Target, thioredoxin from Cavenderia fasciculata: MSYIEPKSAQEFDSAIESALKNDPYVVIYYTATWCGPCRAIAPVFTKSSQDNTNVKFFKVDIDLTQESPRVATISSVPKFEFYKSGSKVSEFAGASAANLNKSVADLQA

Starting antibody Fv, numbered sequentially along each chain: VH: QVQLQQSDAELVKPGASVKISCKASGYDFTGSFIHWVKQKPEQGLEWIGYIILENGDTKYNEKFKGKATLTADKSSSTAYMQLNSLTSEDSAVYFCKMLINEYWGQGTTLTVSS VL: DIVMTQSQKFMSTSLGNRVSVTCKASQNIGSYLAWFQQKPGQSPKTLIYSATNRKSGVPDRFTGSGSGTDFTLTINNVQSEDLAEYFCQQRLSETLTFGGGTKLEIK

The predicted pose of the binder on its target:
């Protein structure tokens, strides 16, 4: 297990609030079961979460977590957000392995 | 504030083609999926397919391959659905929709008169 | 494809009554089910997501229940504005499918 996968909006809101307070590097991956591009990038996300053990990764199913304030702002999937010391430092949408790998590396630099 | 605005109703002859538009506004739709749905009173709702505005990638319901062609203009945040070789079976209301945040267009009524 | 079946096409009731609209999936879809209301001449509107969660702004007399293959939308204390057609939709697969719809008639 290499990432947190919340099963409800309440579970996500609690876990992300704690992570943003306590972890220097946080990555949030928003996904959906009906999203073909999400299936394509999921292996890359999983490997990144395994390779970067000092980064806290979230895999967030937007259909299970719709009422979370963070999920309410999502307009596309896959979507990635990158937080350093509780502040969002970058984000992108789309199934780009290159962007994901670069952003995770940049987050820790 | 977010809106999906569809083109006006169409009355067309059998055998013709029609192109229905769906303009998204209200915030950044880069990477958004625009779904198309057909509604007939007796048949209910049928999913036609989707297009991703950013790159034009599509997925079609097999039933509608060859009937529908989805395109997009990302600079205007507009998706298009062209329906070809129209018959009376194509008479319906067509909706565009975003699954994320549950936005529906107002619908476009297509009448194919023989 | 995942087939969604609403066995009752029409239901008739009186104001204040309780009605239940059912929906059956051809395979286990977990809780990946939404309920829609469509009033005459309007676009569909989402009432329930994830089988049991009301969308913000939806009256609490609407409740969703079930998981797996059998799902129910319950309308308590039916009001005149509830005259509509109700559809279920699975949200599990990329190829979205809808139930055939249930028209609720009042009085």
């Amino acid at each position: 297990m290499s990432y947190i996968e919340p099963k409800s909006a309440q579970e996500f809101d609690s876990a992300i609030e704690s992570a943003l307070k306590n972890d220097p590097y946080v990555v949030i991956y928003y996904t959906a079961t009906w999203c073909g591009p999400c299936r394509a990038i999921a292996p890359v996300f999983t490997k990144s979460s395994q390779d970067n053990t000092n980064v806290k990764f979230f895999k967030v199913d937007i259909d299970l977590t719709q009422e979370s304030p963070r999920v309410a702002t999502i307009s596309s999937v896959p979507k990635f957000e990158f937080y350093k010391s509780g502040s969002k430092v970058s984000e992108f949408a789309g199934a780009s392995a290159a962007n994901l790998n670069k952003s995770v590396a940049d987050l820790q630099a | 504030q977010v809106q999906l605005q569809q083109s006006d109703a169409e009355l067309v002859k059998p055998g013709a083609s029609v192109k229905i538009s769906c303009k998204a506004s209200g915030y950044d739709f880069t990477g958004s999926f625009i779904h198309w749905v057909k509604q007939k009173p007796e048949q209910g709702l049928e999913w036609i397919g989707y297009i991703i505005l950013e790159n034009g990638d599509t997925k079609y319901n097999e039933k509608f391959k060859g009937k529908a062609t989805l395109t997009a203009d990302k600079s205007s945040s507009t998706a298009y659905m062209q329906l070809n070789s129209l018959t009376s079976e194509d008479s319906a209301v067509y909706f565009c929709k975003m699954l994320i945040n549950e936005y529906w267009g107002q619908g476009t009524t297509l009448t194919v008169s023989s | 494809d995942i087939v969604m079946t609403q066995s009752q096409k029409f239901m008739s009731t009186s104001l204040g009554n309780r009605v239940s609209v059912t929906c059956k999936a051809s395979q286990n879809i977990g809780s990946y089910l939404a309920w829609f209301q469509q009033k005459p001449g309007q676009s569909p509107k989402t009432l329930i997501y994830s089988a049991t969660n009301r969308k913000s702004g939806v009256p609490d007399r609407f409740t969703g229940s079930g998981s797996g293959t059998d799902f129910t939308l319950t309308i308590n204390n039916v009001q005149s504005e509830d005259l509509a057609e109700y559809f279920c939709q699975q949200r599990l697969s990329e190829t979205l499918t809808f139930g055939g719809g249930t028209k609720l008639e009042i009085k």

All structures and binding effects here, however plausible, are computed rather than measured.

## Candidate 1

Problem: Is the predicted effect of heavy-chain D28A+G31Y+L99F with light-chain S50A on affinity positive, negative, or null?

Solution: Positive, so this becomes the baseline. In CDR-H1, glycine only grazes target S76, whereas Y31 rests against target A93 and G94. Light-chain A50 trades a hydrogen bond to the target D63 backbone for nonpolar contact with L64. Heavy-chain A28 loses a bond to target S75, and F99 mostly leaves target W34. The new packing may outweigh these losses, but no substitution is isolated.

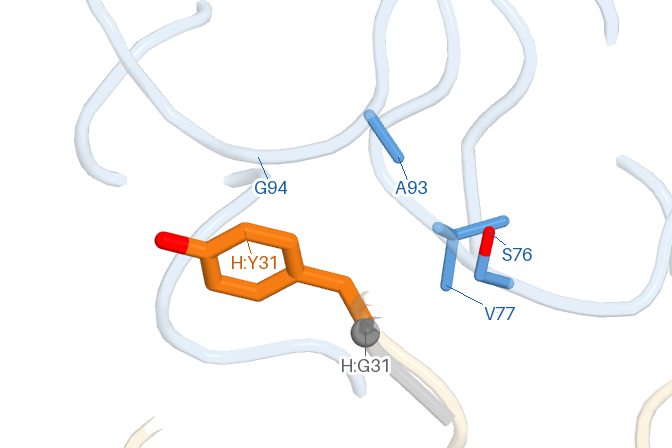
Heavy-chain G31Y near target S76, V77, A93 and G94, with the old side chain gray, the new orange and the target blue. Throughout, dashed lines are the polar contacts of just the one model drawn; the text follows the consensus of the predictions, so the two can differ.

## Candidate 2

Problem: How should heavy-chain I100T rank against the baseline in predicted binding?

Solution: Above it, and it is carried forward. In CDR-H3, isoleucine lies against target W34 and I74 through V77. Threonine keeps W34 and S75, meets I62, and hydrogen-bonds to the S75 backbone. Its hydroxyl probably satisfies a polar group that isoleucine can only cover.

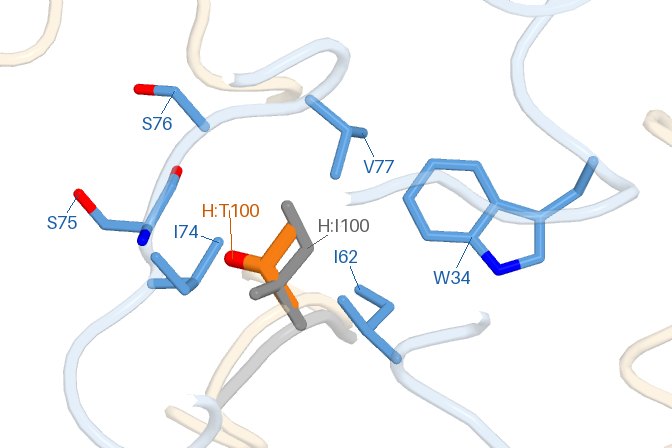
Heavy-chain I100T with target W34, I62 and I74 through V77.

## Candidate 3

Problem: Does heavy-chain F33L leave the target bound more firmly in the model?

Solution: No, far less firmly. This CDR-H1 phenylalanine spans target W34, C35, P37 and V77, while leucine reaches only W34. Heavy-chain T100 also loses its bond to target S75. A broad, flat ring apparently fills this hydrophobic patch better than a branched chain.

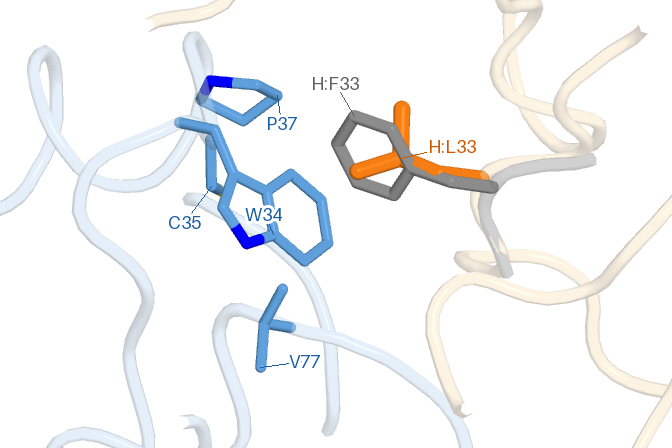
Heavy-chain F33L with target W34, C35, P37 and V77.

## Candidate 4

Problem: Is heavy-chain A28D+F99V with light-chain S31V expected to hold the target more tightly?

Solution: Seemingly yes, making it the new baseline. Restored heavy-chain D28 bonds through its backbone to target S75, V99 regains packing against target W34, and light-chain V31 brushes target L64. Heavy-chain Y31 adds backbone bonds to target S76 and V77, suggesting a better-seated CDR-H1, though credit cannot be divided.

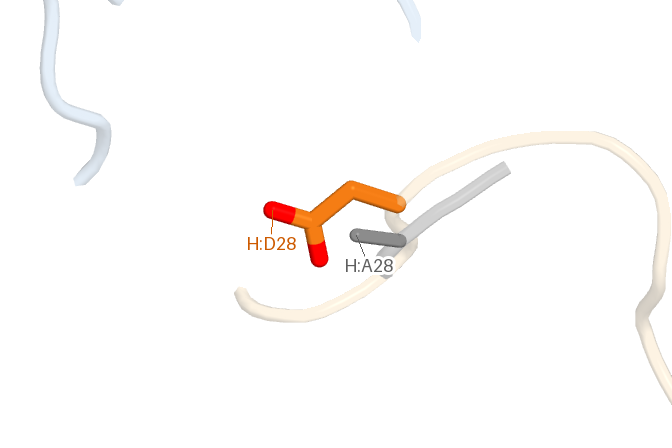
Heavy-chain A28D, with no target residue near enough to draw.

## Candidate 5

Problem: Is the computed effect of light-chain Y49N on affinity positive, negative, or null?

Solution: Negative. This framework tyrosine lies across target Q66 and E67. Asparagine hydrogen-bonds to target D63 and Q66 but gives up E67, and several heavy-chain contacts disappear too. The new bonds, which must compete with water, probably cannot replace the ring's coverage.

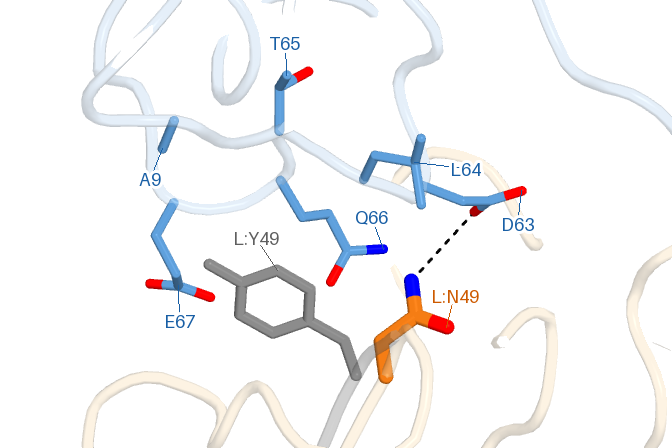
Light-chain Y49N with target A9 and D63 through E67.

## Candidate 6

Problem: Where does heavy-chain S32T rank in predicted binding?

Solution: About level with the baseline, which stays. Threonine preserves serine's hydrogen bond from CDR-H1 to the target S75 backbone and adds one to S76. Either small hydroxyl side chain seems to serve, with no evident gain from the extra bond.

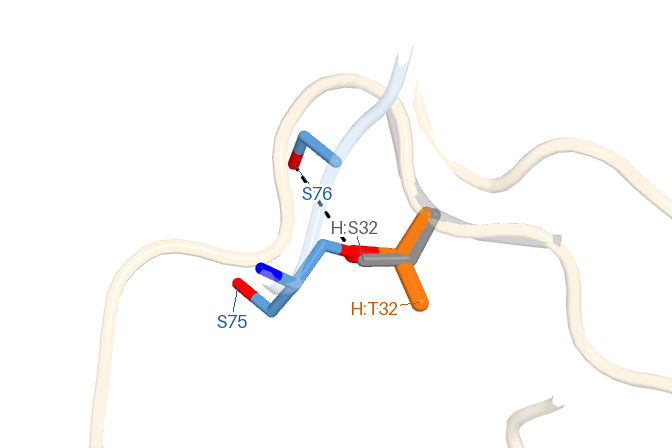
Heavy-chain S32T with target S75 and S76.

## Candidate 7

Problem: Is the target modelled as more firmly bound with heavy-chain Y31F+S32A and light-chain A50S?

Solution: No, less firmly. Heavy-chain F31 still covers target A93 and G94 but loses the backbone bond to V77, and A32 lacks the hydroxyl that bonds to target S75. Light-chain S50 swaps target L64 contact for a bond to the D63 backbone, while light-chain E94 loses its salt bridge to target R39. Any of these could contribute.

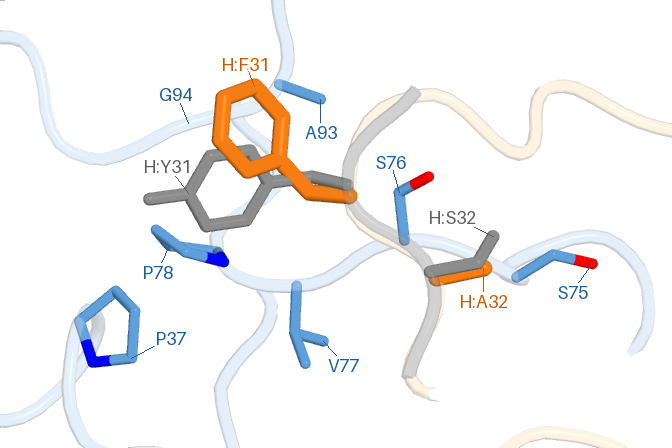
Heavy-chain Y31F+S32A near target P37, S75 through P78, A93 and G94.

## Candidate 8

Problem: Does heavy-chain Y31F+N101D with light-chain R91G+L92F tighten the predicted hold?

Solution: Seemingly not; its grip loosens greatly. In CDR-L3, G91 forfeits arginine's salt bridge to target D63, though F92 adds a backbone bond to target W34. Heavy-chain D101 loses asparagine's bonds to the target A72 and I74 backbone, plausibly because a carboxylate cannot donate to carbonyls. Heavy-chain F31 again lacks the bond to target V77.

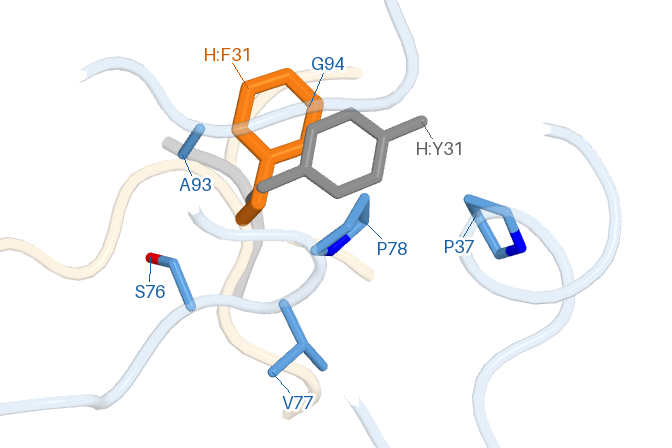
Heavy-chain Y31F near target P37, S76 through P78, A93 and G94.

## Candidate 9

Problem: What is the predicted effect on affinity of heavy-chain F33L with light-chain R54K+L92A?

Solution: Strongly negative. Heavy-chain L33 again retains only target W34. Light-chain A92 loses leucine's packing and backbone bond with target T33, while K54, like arginine, merely skims target E67. F33L alone has a large effect, so the others' share is unclear.

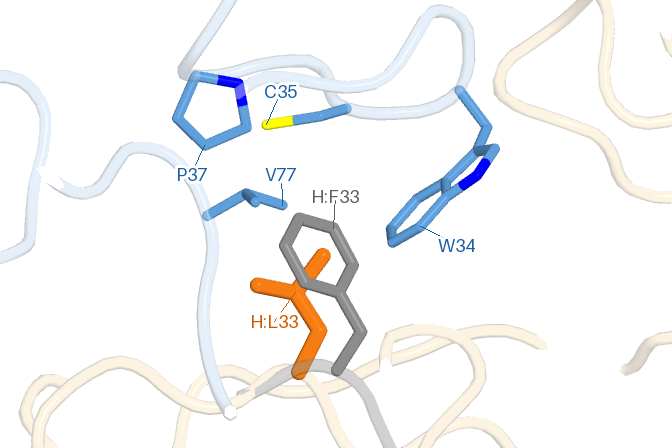
Heavy-chain F33L beside target W34, C35, P37 and V77.

## Candidate 10

Problem: How should heavy-chain F29Y+S32R+E102H rank in modelled binding?

Solution: Below the baseline. Y29 loses phenylalanine's contact with target S75, and R32 loses serine's bond there. Position 102 hardly meets target Q66 either way. Heavy-chain Y31 also sheds its backbone bonds, so the bulkier residues may displace CDR-H1.

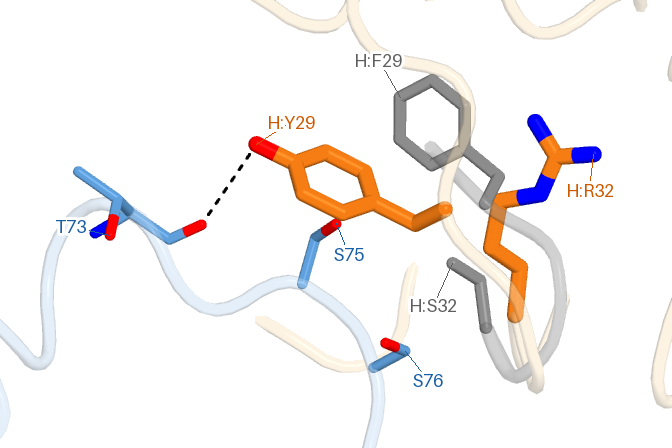
Heavy-chain F29Y+S32R with target T73, S75 and S76.

## Candidate 11

Problem: Would heavy-chain T100Q with light-chain Y49S+L92V+E94Y be expected to bind more firmly?

Solution: No, far less firmly, and no reliable binding arrangement emerges. In the baseline, heavy-chain T100 bonds to target S75, light-chain Y49 and L92 cover target Q66, E67 and T33, and light-chain E94 pairs with target R39. Disturbing these together may be too much, but the new contacts are unknown.

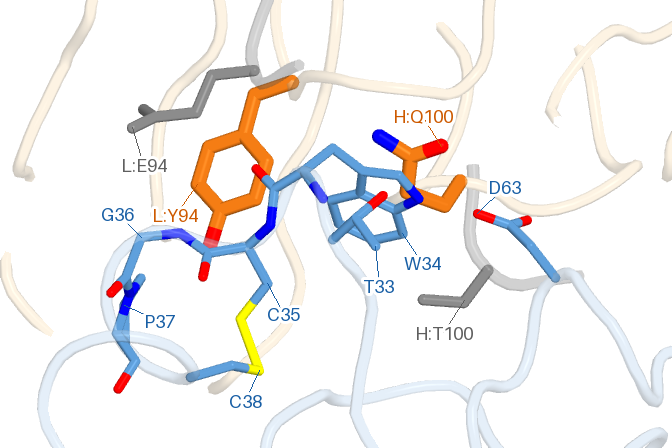
Heavy-chain T100Q and light-chain E94Y laid onto the baseline's pose, near target T33 through C38 and D63.

## Candidate 12

Problem: Does heavy-chain Y31V+F33I with light-chain A50M+K55N grip more tightly in the prediction?

Solution: Seemingly not; its grip loosens sharply, and its placement is uncertain. It removes the heavy-chain rings facing target A93 and W34, enlarges the light-chain residue beside target L64, and drops the light-chain K55 charge that pairs with target E67. The individual costs are unresolved.

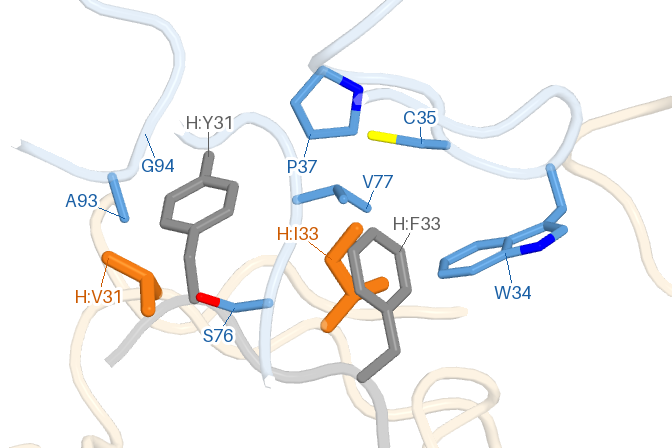
Heavy-chain Y31V+F33I near target W34, C35, P37, S76, V77, A93 and G94.

## Candidate 13

Problem: Is heavy-chain F33H predicted to have a positive, negative, or null effect on affinity?

Solution: Strongly negative, with no trustworthy structure to inspect. Histidine is aromatic but smaller and more polar than phenylalanine. Together with F33L, this suggests that target W34, C35, P37 and V77 need a ring that is both broad and hydrophobic.

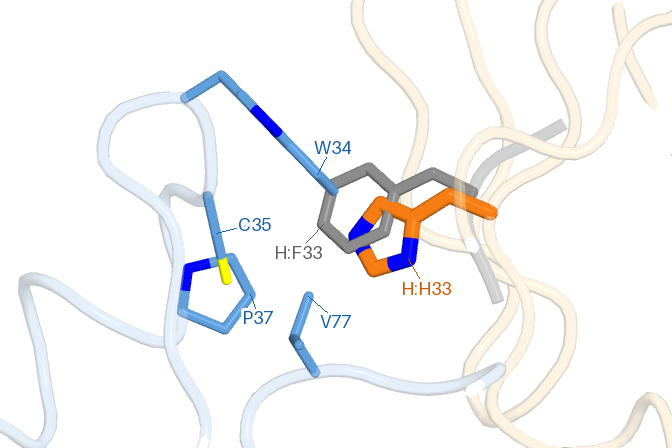
Heavy-chain F33H laid onto the baseline's pose, with target W34, C35, P37 and V77.

## Candidate 14

Problem: Where does heavy-chain F29Q+T100W+N101H stand in computed binding?

Solution: Far below the baseline. W100 reaches target V71 and I74 but loses W34 and the bond to S75, from which Q29 also retreats. H101 preserves the bonds to the target A72 and I74 backbone. Tryptophan may be too bulky here, although it is not tested alone.

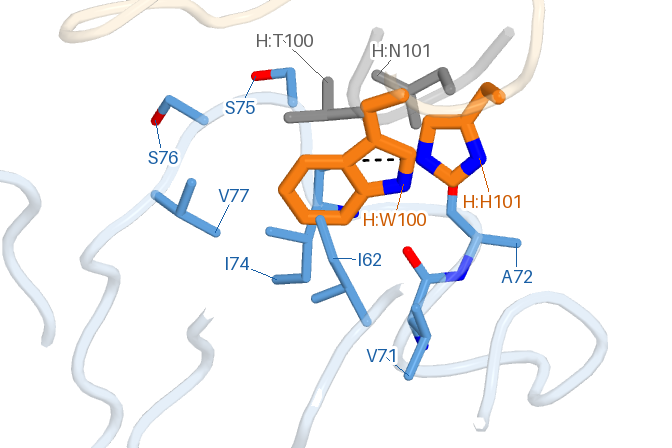
Heavy-chain T100W+N101H with target I62, V71, A72 and I74 through V77.

## Candidate 15

Problem: Is the target predicted to be bound more firmly by heavy-chain Y27Q+T30L+S32N with light-chain K55R?

Solution: No, less firmly. Heavy-chain Q27 gives up target T73 and N32 loses the bond to target S75, although L30 gains contact with target S76 and A93. Light-chain R55 keeps lysine's bonds to target Q66 and E67, so the cost more likely lies in CDR-H1.

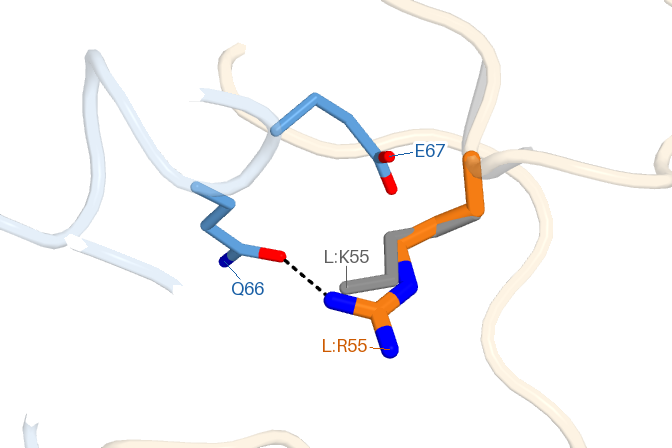
Light-chain K55R with target Q66 and E67.

## Candidate 16

Problem: Does light-chain Y49Q+K55N+E94F hold on more tightly in the model?

Solution: Seemingly not; its grip loosens greatly, and the complex cannot be placed with confidence. The substitutions remove the ring over target Q66 and E67 and the charges pairing with target E67 and R39. These losses plausibly add up.

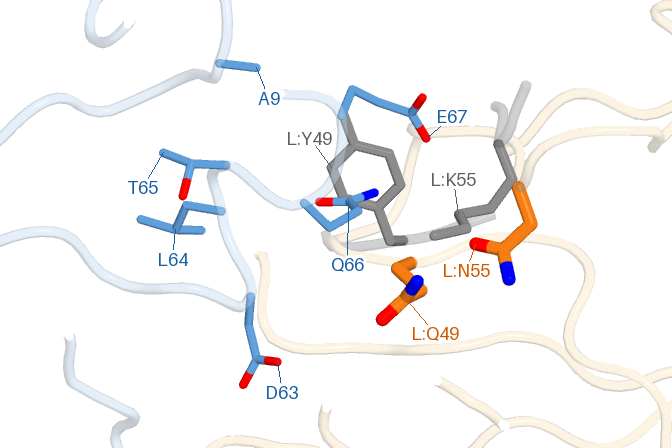
Light-chain Y49Q+K55N with target A9 and D63 through E67.

## The overall best

Candidate 4 is the best design, with a confidently modelled interface and far better predicted binding than the start. It carries heavy-chain G31Y+L99V+I100T and light-chain S31V+S50A.

Final sequence: VH: QVQLQQSDAELVKPGASVKISCKASGYDFTYSFIHWVKQKPEQGLEWIGYIILENGDTKYNEKFKGKATLTADKSSSTAYMQLNSLTSEDSAVYFCKMVTNEYWGQGTTLTVSS VL: DIVMTQSQKFMSTSLGNRVSVTCKASQNIGVYLAWFQQKPGQSPKTLIYAATNRKSGVPDRFTGSGSGTDFTLTINNVQSEDLAEYFCQQRLSETLTFGGGTKLEIK

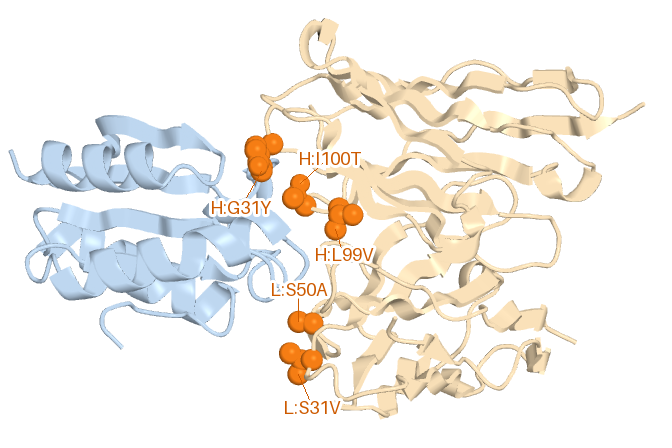
The final complex, with the target pale blue, the binder pale orange and side chains that differ from the start as orange spheres.

## What this target wants

The predictions favor phenylalanine at heavy-chain 33, over target W34, C35, P37 and V77; threonine at heavy-chain 100, bonding to the target S75 backbone; and tyrosine at light-chain 49, across target Q66 and E67. Single substitutions support each choice. Heavy-chain 32 accepts serine or threonine.

Combined substitutions suggest, less certainly, keeping heavy-chain Y31 against target A93 and G94 and a hydrogen-bond donor at heavy-chain 101. They also favor complementary light-chain charges: K55 for target E67, R91 for target D63 and E94 for target R39.

The predictions argue against smaller or polar replacements for the heavy-chain F33 and light-chain Y49 rings and, more tentatively, against bulk at heavy-chain 32 or 100 and removing salt bridges. An extra hydrogen bond does not by itself promise better predicted binding.